The target was a CBS domain-containing protein from Sphingomonadaceae.

Target sequence: MNVAAILKLKGNQLFTAEPDTRVVAAAERMKRETIGALLISTDGLNLLGLLSERDILYGLAKHGPELTKLKVREIMGQPEATCSPDDGLKRVMQMMTTKRARHLPVLDAHCLCGVVSIGDVVKYLLQEVDLEINVLRDLCAASRLGSPHASEALTARSPGDAEGWQNPSHESGF

Starting binder: DSESKEEFQELIEEIFEIFEEASSSGPKGFEEYIDFIDDLFDAVVEFFRLFFSFEELVKKLRELVRKFKRRLRR

Predicted starting complex, target first:
């Protein structure tokens, strides 16, 4: 799964706001649209900043009730990194971990396409893992009716092998 | 407002400590973390809509922190 697929599953709409947008209006829009971040841009193409739920909470910590009088440009952050629609899920997780980023703006040929959150990545990674676990469970159930070693042993054996290969890894939680 | 500002700052610091702890606790804590963020943001939006005062917001955020901590102790 790649970033393009994530954006398609979330919806194709690009959510931007101008830096002069009031924080209250931006927060209400994020709630209405059920999104965790807004891309800040004046033309919908060039990225000026990012406003996330955490940025609003930091703004509340810094300004208290005066936050209701501020504009997005006064509390918005700068993205630590960006990604492309072709980036894979593992690459995106690596970037988020390395850069300590919770949201990555998505750029295609330097134009804004969307945003991916760590919540998005975890959600779709868990769905992929859950599907793989179900397939493995079905294979394990099927192999209880027959010998589980017969098919694997025939493909793994050769005259040169002194010992059978063992996979020491366990399916322990991540 | 200025007297309770320090208590509010401590609450926000506690919230961000929770964010860091929950993100390192693995799959069991992740759903509670997402719910917690959603609940916090909902309370902030309701405050922006003037449904309640800033003092009431602070009380609500503190209760959400207590509820989150109780869920994680199970």

All structures and effects on binding described here are computed predictions, and none was measured.

The first mutant, F16I in the binder's helix 1, made predicted binding much weaker. F16 had rested against target L57 and Y58, and with isoleucine the binder could not be placed reliably. A shorter, branched side chain probably could not cover that surface as the flat ring had.

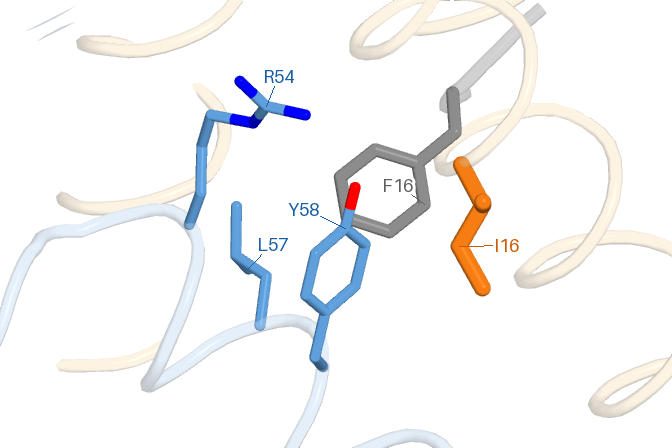
F16I beside target R54, L57 and Y58, with the old side chain in gray, the new one in orange and target residues in blue. Here and below, any dashes link polar atoms that lie close in one sampled model; only those that persist from model to model count as bonds in the text.

F30Y and V44K, both in helix 2, also greatly reduced predicted binding and left the binding position uncertain. F30 had lain against target G119 and V122, while V44 had grazed target I56, L57 and L60. Both substitutions brought polar groups to nonpolar surfaces. The lysine's charge was plausibly the costlier, but neither was tested alone.

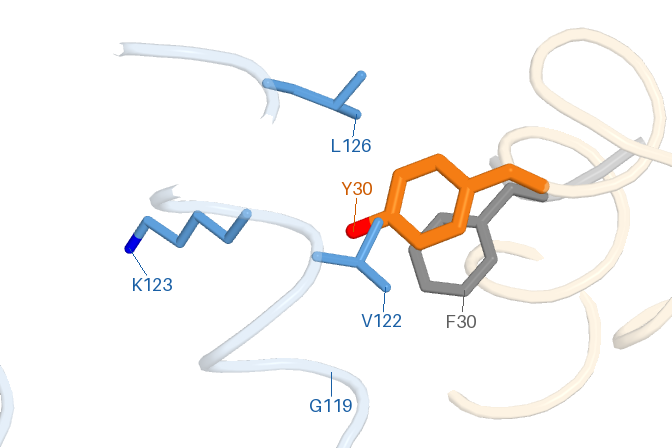
F30Y, laid onto the earlier design's pose, near target G119, V122, K123 and L126.

With F16W and D42P, predicted binding was weaker. The tryptophan met target R54 instead of L57 and Y58, and the proline gave up D42's salt bridge to target K31. The binder shifted, and its F19 lost hold of target R54 and L57. Proline may also have strained helix 2, since it lacks a backbone hydrogen-bond donor.

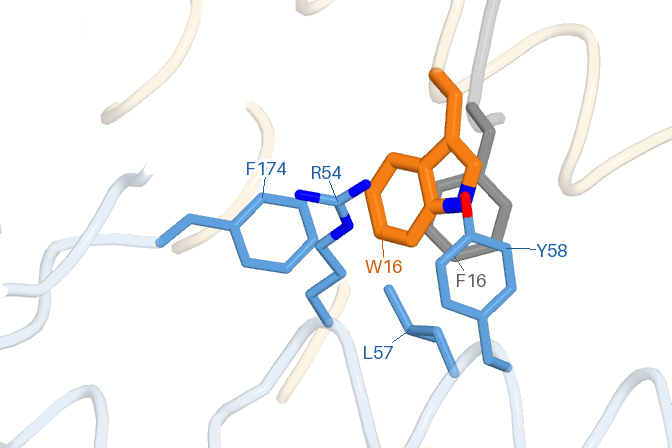
F16W with target R54, L57, Y58 and F174.

E20D in helix 1 and L40V in helix 2 improved predicted binding. Position 20 had no lasting target contact before or after, but V40 settled against target L57, which L40 had only brushed. The binder shifted, bringing its I12 onto target L57 and Y58 and its P27 onto target W165, while F19 moved away. The smaller valine may have allowed a closer fit, although its effect was not isolated. Both substitutions were carried forward.

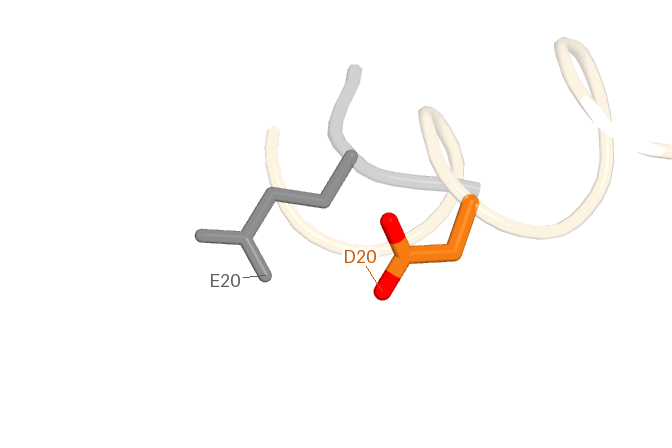
E20D, with the old binder laid onto the new pose and no target residue close enough to draw.

Predicted binding fell below that of the best design so far with V45I and R49I in helix 2. I45 kept V45's contact with target A27 but lost the one with K31, and I49 could not replace the arginine's salt bridge to target E28. Extra hydrophobic surface apparently offered little beside these charged residues.

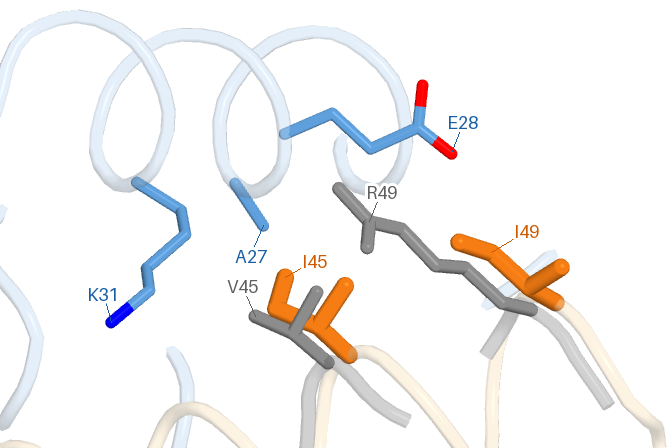
V45I and R49I facing target A27, E28 and K31.

The next mutant combined F16W with F48M, and predicted binding was far weaker. W16 hydrogen-bonded to target Y58 but lost the phenylalanine's contacts with R54, L57 and F174. In helix 2, F48 had filled a hydrophobic pocket lined by target V24, A27, I56, L67 and T68, and the slimmer methionine no longer touched A27 or I56. The binder shifted, and the new hydrogen bond evidently did not make up for the lost packing.

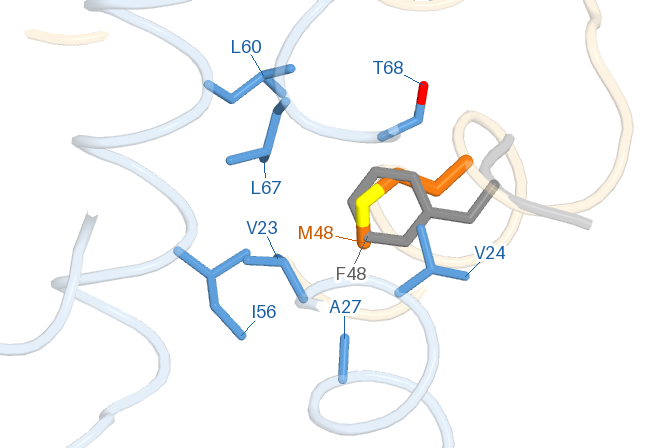
F48M among target V23, V24, A27, I56, L60, L67 and T68.

F8I with F48W likewise reduced predicted binding sharply. In helix 1, I8 kept target L60 but lost A61. W48 retained most of the pocket but lost target I56, and the binder shifted, taking its F47 off target P65. The larger ring may have been too bulky to seat fully.

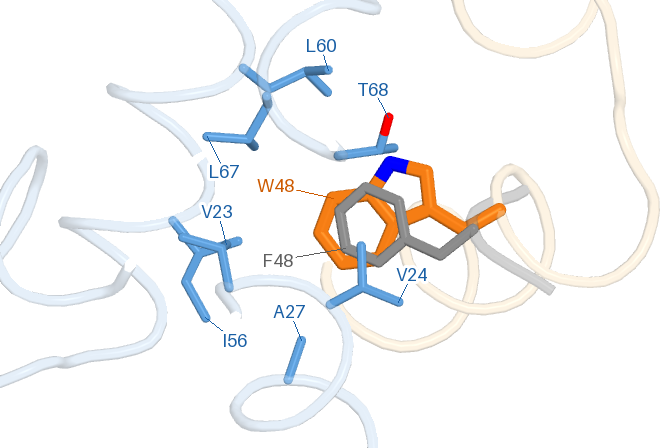
F48W among target V23, V24, A27, I56, L60, L67 and T68.

E13I in helix 1 and Y33W in helix 2 gave weaker predicted binding. E13 had only skimmed target Y58, and I13 made no lasting contact. W33 lost the tyrosine's contact with F174 at the target's C-terminus, as did the neighboring binder residue I34. Both new hydrophobic side chains thus lacked a partner on the target, which may explain the decline.

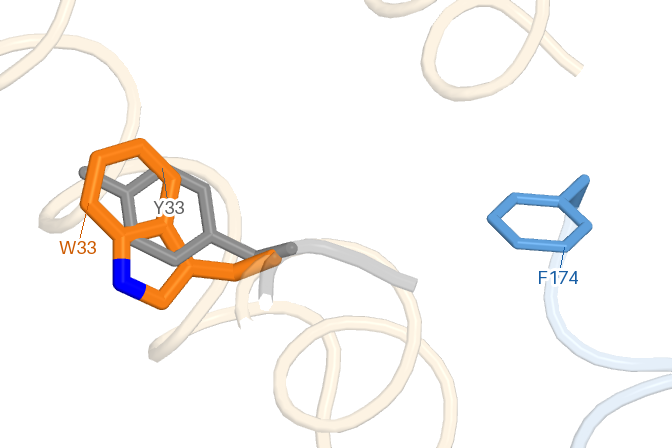
Y33W near target F174.

After F30A and I34A in helix 2, predicted binding was essentially unchanged. The alanines gave up contacts with target G119, V122 and F174. As the binder shifted, its F19 regained target L57 and its D20 formed a salt bridge with target R54. Either these gains compensated or the lost contacts had contributed little. The substitutions were not kept.

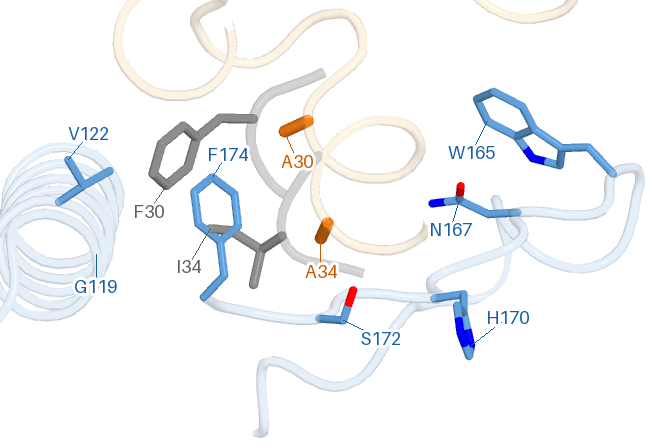
F30A and I34A near target G119, V122, W165 and F174.

E31R, also in helix 2, left predicted binding about the same and was set aside. The glutamate had touched target G164, whereas the arginine hydrogen-bonded to the backbone of target E163. Elsewhere, the binder lost its P27 contact with target W165 and its R49 salt bridge to target E28. This position near the target's tail seemed to accept either charge.

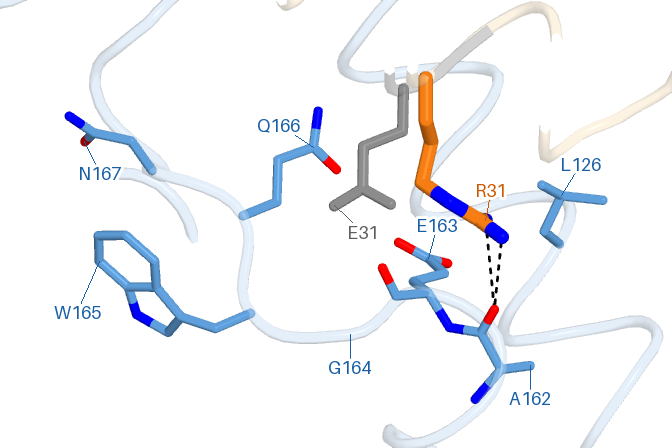
E31R near target L126, E163, G164 and W165.

Predicted binding was stronger with K5Q, near the start of helix 1. The lysine had lain against target K62 and H63 and hydrogen-bonded to the K62 backbone, while the glutamine bonded to the backbone of target A61. A neutral amide probably suited the end of this target helix because it could bond without placing a positive charge beside K62. The gain came despite loss of the binder's R49 salt bridge, and Q5 joined the best design so far.

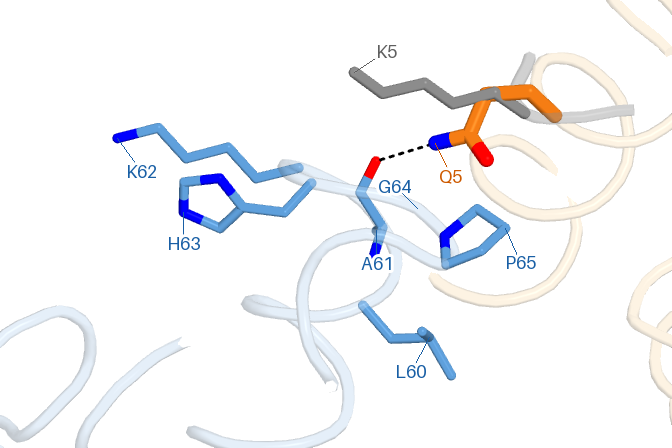
K5Q beside target L60, A61, K62, H63 and G64.

Pairing F8L with F48Y weakened predicted binding greatly. L8 preserved the contacts with target L60 and A61. Y48 hydrogen-bonded to the backbone of target G64 and touched L60, but lost target A27 and I56, while binder F47 left target P65. The hydroxyl may have drawn the ring out of its hydrophobic seat, making position 48 the likelier cause.

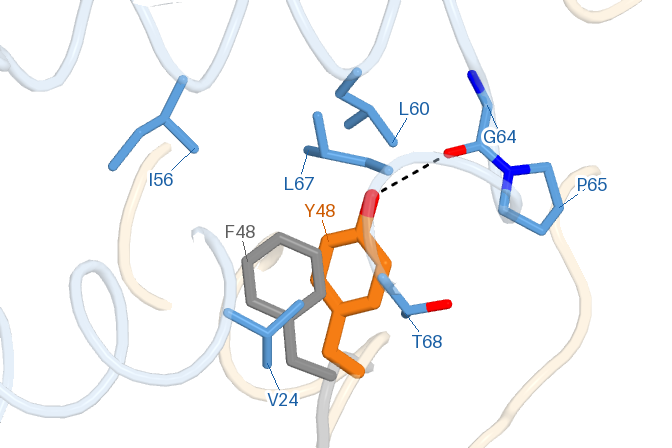
F48Y with target V24, I56, L60, G64, L67 and T68.

F8M and I12V, a turn apart in helix 1, improved predicted binding. M8 touched target L60 but no longer A61, and V12 kept the isoleucine's contacts with target L57, Y58 and A61. Binder Q5 gained a hydrogen bond to the backbone of target G64, and binder F47 reached target T68. Reduced bulk may have let the binder settle more snugly, though neither substitution could be credited alone. Both were retained.

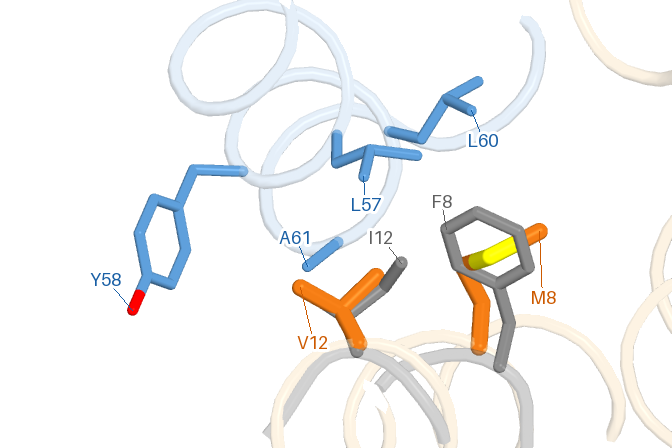
I12V and F8M against target L57, Y58, L60 and A61.

F48T on its own reduced predicted binding. The phenylalanine had contacted target V23, V24, A27, I56, L67 and T68, whereas the small, polar threonine reached only V24. Binder V12 also lost target Y58, and binder V44 lost target L60. Leaving the pocket largely empty was the likely cost.

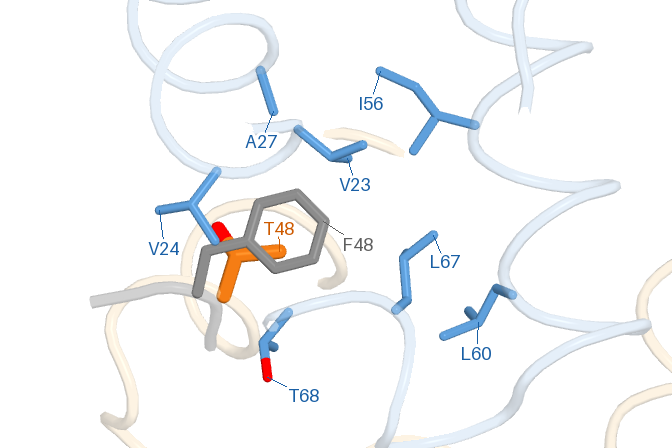
F48T among target V23, V24, A27, I56, L60, L67 and T68.

With F41M in helix 2, predicted binding hardly changed. The methionine kept target E53 and I56 and exchanged A27 and M30 for L57. A flexible hydrophobic chain apparently served about as well as the ring here, and F41 was left in place.

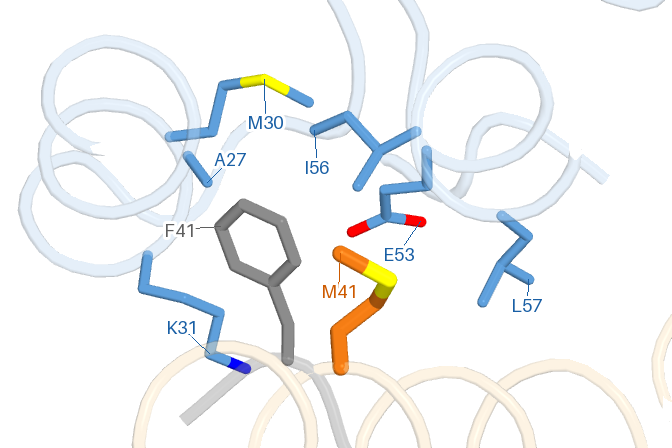
F41M with target A27, M30, E53, I56 and L57.

The best design overall carried K5Q, F8M, I12V, E20D and L40V. Its interface was modelled with confidence, and its predicted binding was much stronger than that of the starting binder.

Final sequence: DSESQEEMQELVEEIFEIFDEASSSGPKGFEEYIDFIDDVFDAVVEFFRLFFSFEELVKKLRELVRKFKRRLRR

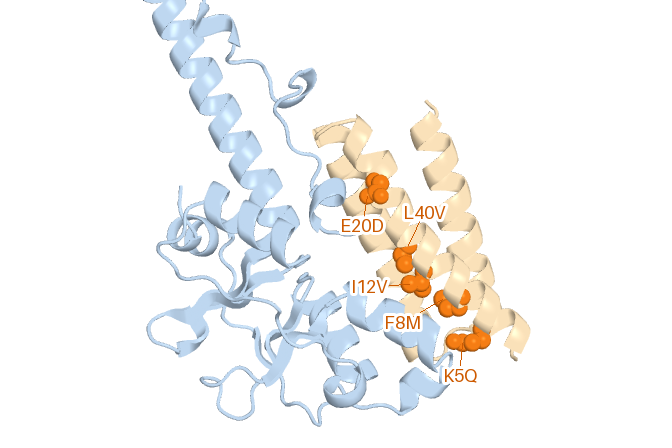
The final complex, with the target in pale blue, the binder in pale orange and side chains that differ from the start as orange spheres.

The predictions favored a binder that covered the target's helical surface from V23 to K31 and from E53 to T68 with closely fitted hydrophobic side chains. Phenylalanine was preferred at binder position 16, over target L57 and Y58, and at position 48, in the pocket around target V24, A27, I56 and L67. Every mutant that replaced either ring had weaker predicted binding, although only F16I and F48T were tested alone. Around target L57 to A61, modest nonpolar residues did well, with methionine at binder position 8 and valine at 12 and 40, each introduced as part of a pair. Position 41 accepted phenylalanine or methionine.

At the edges, the predictions favored a neutral hydrogen-bonding residue at binder position 5. They were also consistent with keeping binder D42 and R49 opposite target K31 and E28, though the R49 salt bridge was not essential. Binder positions 30 and 34 tolerated alanine together, and 31 took either charge. The changes to avoid were reshaping the rings at 16 and 48 and, less certainly, putting a charge at 44, a proline within helix 2, or hydrophobic bulk where the target offered it no partner.